Side-chain swaps in a minibinder against tail tubular protein A

The target is tail tubular protein A from Phyllobacteriaceae.

Target sequence: MTDQLSLYNGALIKLGQPRLGALTDEGKARRALDAEYAKTVKGCLEAAFWNFAMRFVQLEATPSVGSNFGYQYVFDKPDDWLRTAGVTSDDFGRVPLLDYDDRTSRILANISIIYLRYVSNDEDYGLDLGLWPQSFVDYVETCLASATCEEVTGSSDRKDKLEKARDKAKYKASNTDAMNEAVTRYPPPGRLVQSRGSSSRGRPFGLR

Starting binder sequence: SIIDELEKIILELMKLIHEIKETVHDIAQKAGNSKEGRELIENLIRLARNIQEIVDELEEIVDELEQ

Computed backbone of the complex, before any changes:
Amino acid sequence: MTDQLSLYNGALIKLGQPRLGALTDEGKARRALDAEYAKTVKGCLEAAFWNFAMRFVQLEATPSVGSNFGYQYVFDKPDDWLRTAGVTSDDFGRVPLLDYDDRTSRILANISIIYLRYVSNDEDYGLDLGLWPQSFVDYVETCLASATCEEVTGSSDRKDKLEKARDKAKYKASNTDAMNEAVTRYPPPGRLVQSRGSSSRGRPFGLR
Amino acid sequence: SIIDELEKIILELMKLIHEIKETVHDIAQKAGNSKEGRELIENLIRLARNIQEIVDELEEIVDELEQ
Repeated sequence: MTDQLSLYNGALIKLGQPRLGALTDEGKARRALDAEYAKTVKGCLEAAFWNFAMRFVQLEATPSVGSNFGYQYVFDKPDDWLRTAGVTSDDFGRVPLLDYDDRTSRILANISIIYLRYVSNDEDYGLDLGLWPQSFVDYVETCLASATCEEVTGSSDRKDKLEKARDKAKYKASNTDAMNEAVTRYPPPGRLVQSRGSSSRGRPFGLR
Repeated sequence: SIIDELEKIILELMKLIHEIKETVHDIAQKAGNSKEGRELIENLIRLARNIQEIVDELEEIVDELEQ
């Protein structure tokens, strides 16, 4: 049900602007939304630990030649990585690994296999719009409206109101996500979920 | 207005719930395998739920005042 056009039209309603019939429609509003769409969605996914976007994978060390700041092993982050939620030494996710270094594209650690829990922008996770709860949809639409408001409406006053609405939508979405998680426990329950379409260097495990 | 003040309080409480959840993730990473860490997490989750109930009640009051 949720798709990119519906997100644009949700933002346009908040801006008091006419709806689009298609993503190919010409117009200032459509071009502004195009310019802001990808970075807005990425920023929204990075803003909290979303259950619908949470992925858990096994990573194995990659070859390394030289010192890695006192760590023995180097791990490439998955291509779909947005934000690290945790690292464990076991495949059930119950034994936190405390001594690791989380860098821009890599993780450094002293064991040769780690288990990474992270917010994912994979098409089966964070970018599966069908998985988006309505509260997250509202958050994204409000972010899009806020990001494009001055270009589309010229109003700094409307932008200020949208930024307050954005903050409320963020907290509503993240709080709703956690309250709907009946089995949200820390550490997470066992068994890795294998995801399709990942280009990560790590090896996803299969489902249970 | 009283409605404006209530809306500000609601937003701050919603922000606090979010910050509690971020703290729970941090505790889980650092101490989640200890009994003390798990008990702290459970207490923080209960606190967040209690605050959410307060938010829900305040939202109802705002709705009644706007009628």

All structures and binding outcomes described here are computed predictions, not measurements.

1. The first mutant swaps E to Q at position 7, A to V at position 28 and N to T at position 33, and ranks level with the starting design, which remains the incumbent. Binder residue 7 loses its salt bridge to target K168, and binder V24 leaves target Y186. Binder V28 still only grazes the target, while T33 rests against target P96 as the asparagine did.

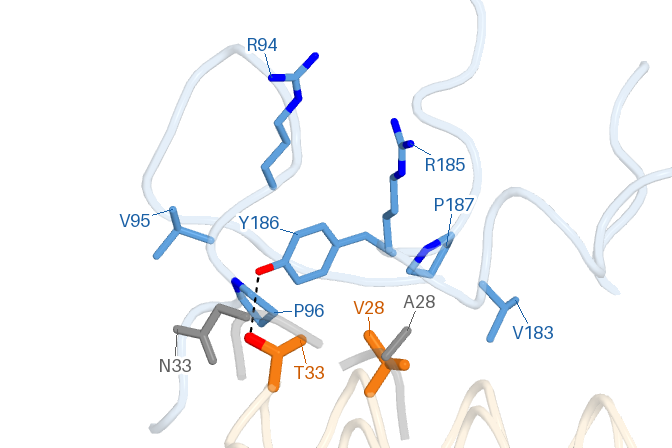
The swaps at binder positions 28 and 33 near target P96 and Y186, with old side chains gray, new ones orange and target residues blue. The close-ups each come from a single predicted structure, whose polar contacts are dashed; some don't hold up in repeat predictions, and the text doesn't count them.

2. Swapping Q to F at position 29 leaves predicted affinity about the same. The glutamine lay against target G86; the ring also covers target A85 and R117, and binder K30 reaches target L98. The wider contact brings no evident advantage, and the swap is not kept.

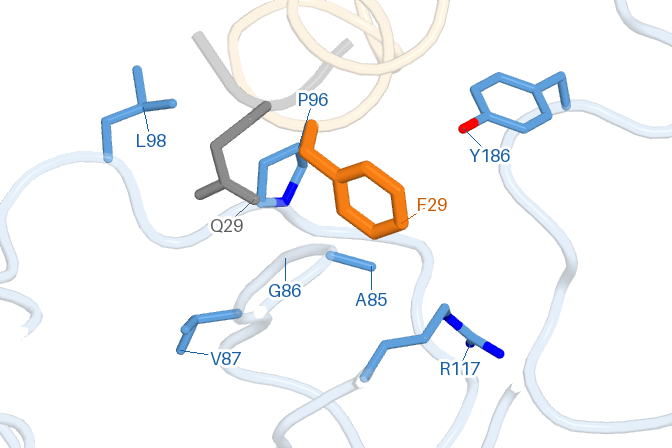
Q to F at binder position 29, with target A85, G86 and R117.

3. With A to G at position 48, in the second helix, the mutant ties with the incumbent and is set aside. The alanine only brushed target M179 and the glycine has no lasting contact, so there was probably little to lose.

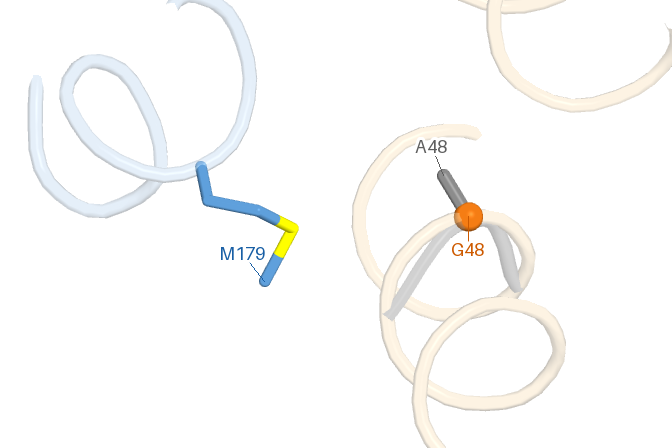
A to G at binder position 48, with target M179.

4. Three swaps, K to I at position 15, H to Y at position 18 and R to Q at position 49, together make no real difference to the score and are dropped. Binder residues 15 and 49 keep their respective target partners, Y171 and M179. Binder Y18 stays against target Y171, trading the histidine's hydrogen bond to target S174 for packing there, and hydrogen-bonds to target A47 and N175 through backbone atoms. Meanwhile, binder L11 parts from target K168, and binder V24 from target Y186.

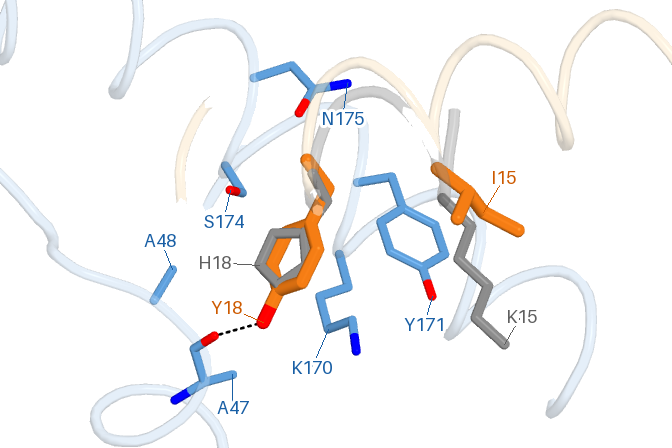
The swaps at binder positions 15 and 18, with target A47, Y171, S174 and N175.

5. The modelled interaction holds steady after a swap of K to Q at position 21, and the incumbent stays. The glutamine still touches target A178 but lacks the lysine's hydrogen bond to the backbone of target S174, which suggests that this bond is dispensable.

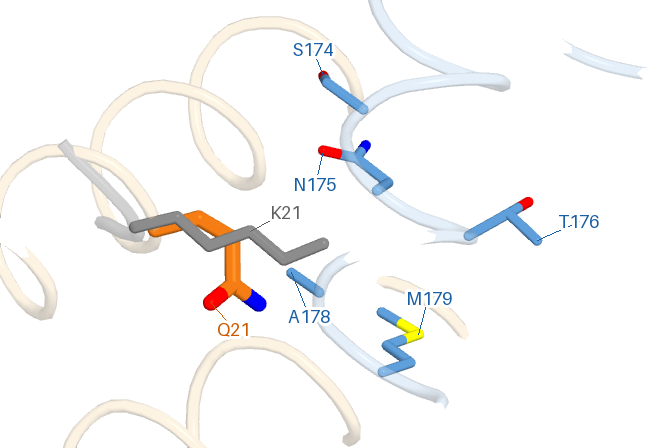
K to Q at binder position 21, with target S174 and A178.

6. Predicted affinity rises sharply with K to Y at position 21, and this mutant becomes the incumbent. The tyrosine also gives up the bond to target S174, but lies against both A178 and M179 of the target helix. A broad ring plausibly suits this nonpolar patch better than the flexible, polar-tipped lysine or glutamine. The binder also shifts: its K30, I45 and Q52 meet target L98, A182 and M179, respectively, while its V24 and N33 leave target Y186 and P96.

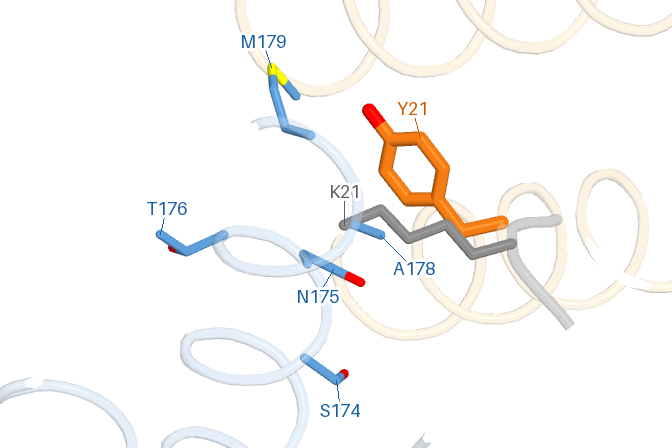
K to Y at binder position 21, with target S174, A178 and M179.

7. The swap of R to F at position 49 is predicted to boost binding and is carried forward. In the incumbent, the arginine only skims target A182 and V183, whereas the phenylalanine settles on target M179 in place of binder Q52. Aromatic rings pair well with methionine, which may explain the gain. The pose moves again, bringing binder Y21 onto target N175 and binder Q29 onto target A85 and G86.

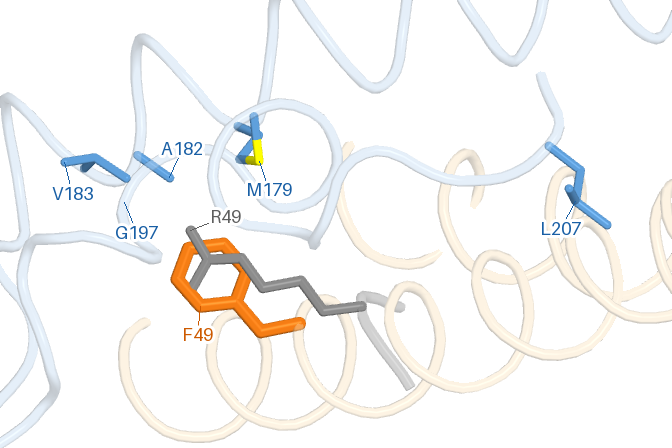
R to F at binder position 49, with target M179, A182 and V183.

8. The mutant with H to N at position 25 ranks lower and is discarded. The histidine sits against the target's F49 and A85 and hydrogen-bonds to the backbone of the latter. Asparagine retains only the contact with target F49, perhaps because it is too short to span both. Binder Y21 and R38 also lose their respective contacts with target N175 and Y186.

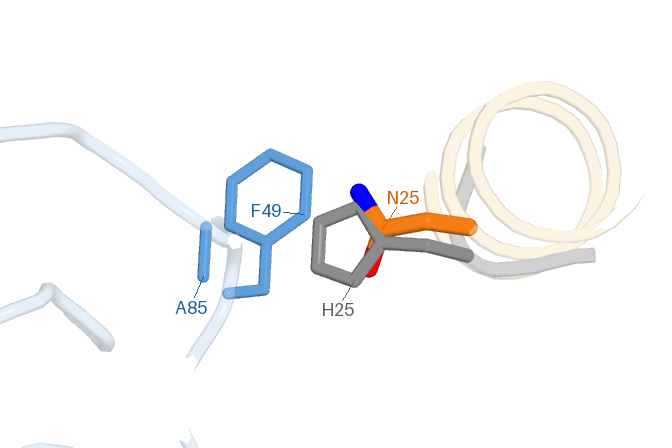
H to N at binder position 25, with target F49 and A85.

9. Swapping N to D at position 33, in the binder's loop, has no clear effect on predicted affinity, so the incumbent stands. The asparagine's hydrogen bond to the backbone of target R94 gives way to a glancing contact with target R185. The salt bridge from binder E7 to target K168 also disappears.

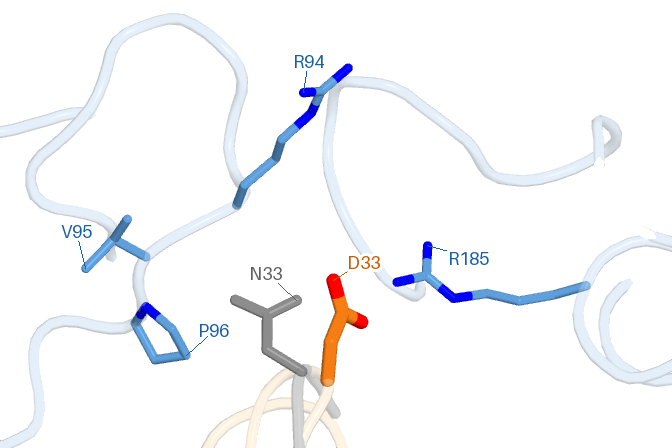
N to D at binder position 33, with target R94 and R185.

10. The modelled interaction gets much weaker with M to E at position 14, and the swap is rejected. The methionine nestles among target K168, Y171 and K172. The glutamate keeps the contact with target Y171 and a backbone hydrogen bond to target N175, and forms salt bridges with both lysines. The likely lesson is that this site favors nonpolar packing along the lysine stems, and that ion pairs do not repay the cost of stripping water from a carboxylate. The binder shifts as well, gaining some contacts but losing those from its E7, Q29 and K30 to target K168, A85 and L98, respectively.

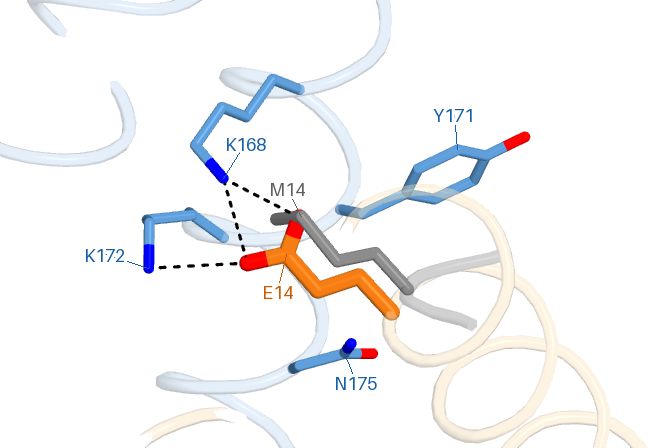
M to E at binder position 14, with target K168, Y171, K172 and N175.

11. A charge reversal, K to D at position 8, leaves the ranking essentially unchanged and is not retained. The lysine has no stable partner on the target and the aspartate only just reaches target K164, so the position appears peripheral.

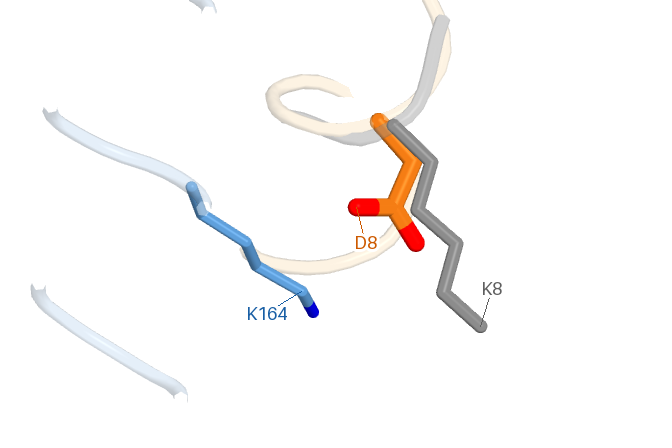
K to D at binder position 8, with target K164.

12. Combining L to I at position 11, A to E at position 28 and R to Q at position 38 gives a mutant on a par with the incumbent, which stays. Binder I11 keeps target K168 but misses the leucine's other partners, D167 and Y171. Binder E28 forms a salt bridge with target R185, while binder Q38 all but lets go of target Y186. In the shifted pose, binder R46 bonds to the backbone of target P187 and binder F49 reaches target A182, but binder Q29 and K30 lose their packing. Gains and losses may cancel.

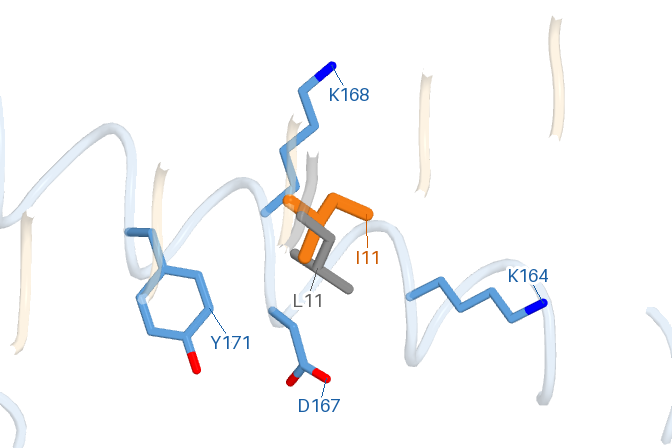
L to I at binder position 11, with target D167, K168 and Y171.

13. Predicted affinity neither rises nor falls appreciably with E to L at position 60. Neither side chain engages the target consistently, so the added hydrophobic surface presumably goes unused. The swap is left behind.

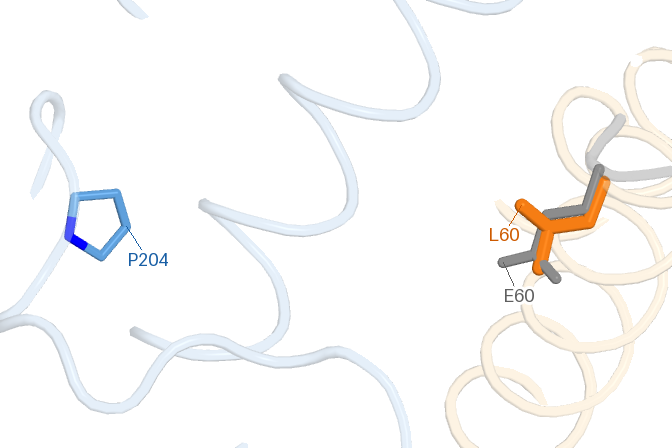
E to L at binder position 60, with target P204.

14. The mutant carrying H to F at position 18, N to D at position 33 and R to Q at position 38 is superior by the score and becomes the incumbent. Binder F18 stays on target Y171 and packs against target S174, where the histidine made a hydrogen bond. Binder D33 now forms a salt bridge with target R94, and binder Q38 hydrogen-bonds to target Y186 and touches P204. The pose changes, bringing binder V24 to target F205 and binder A28 and Q29 to target G206, while binder L11 leaves target D167 and binder Y21 leaves target M179. No single swap can be credited: D33 alone, Q38 in other company and a tyrosine at 18 all appeared in mutants that merely tied.

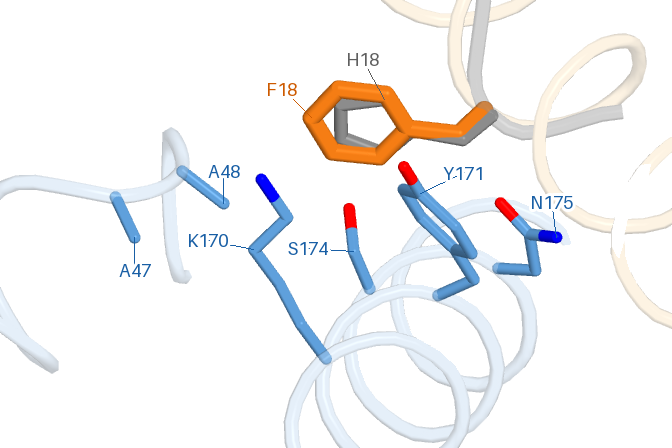
H to F at binder position 18, with target Y171, S174 and N175.

15. Swapping K to V at position 30 is predicted to diminish binding, and the incumbent is retained. The long lysine lies against target L98, which the short, branched valine scarcely reaches. Binder A28 loses target G206 and binder Q29 stops packing against target A85 and G86, despite a new hydrogen bond to the A85 backbone and a new contact between binder D33 and target P96. Lost reach, or valine's poorer fit to a helix, could be responsible.

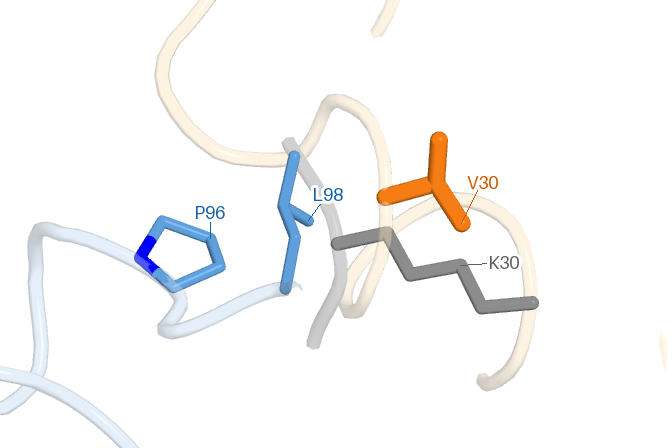
K to V at binder position 30, with target P96 and L98.

The best design overall is mutant 14, which carries F18, Y21, D33, Q38 and F49. It ranks far higher than the starting design, and its interface is predicted with confidence.

Final binder sequence: SIIDELEKIILELMKLIFEIYETVHDIAQKAGDSKEGQELIENLIRLAFNIQEIVDELEEIVDELEQ

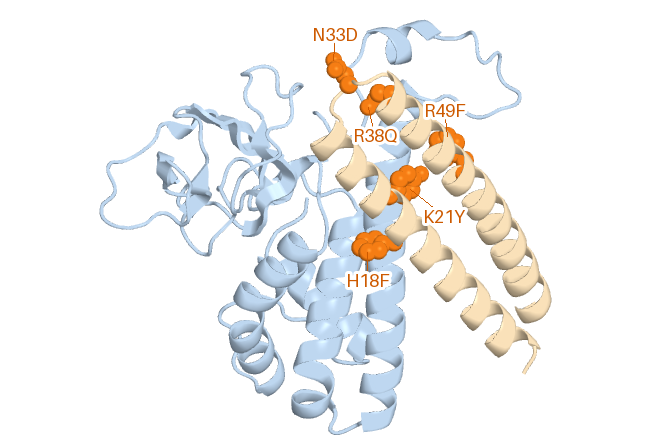
The final complex, with the target pale blue, the binder pale orange and side chains that differ from the start as orange spheres.

The predictions favor nonpolar and aromatic side chains along the target helix from K168 to V183. Binder position 14 suits methionine, among target K168, Y171 and K172. Position 21 suits tyrosine, which ends up against target N175, A178 and F205, and position 49 suits phenylalanine, over target M179, A182 and V183. Further along the binder's first helix, histidine at 25 and lysine at 30 are favored, probably for their reach to target A85 and L98. Binder F18, D33 and Q38, facing target Y171, R94 and Y186, are supported only as a set.

The swaps to avoid are glutamate at binder position 14, however inviting the nearby lysines look, and the shorter asparagine at 25 or valine at 30. The swaps tried at peripheral positions 8, 48 and 60 offer no predicted gain, and an extra salt bridge or wider contact does not in itself make a design rank higher.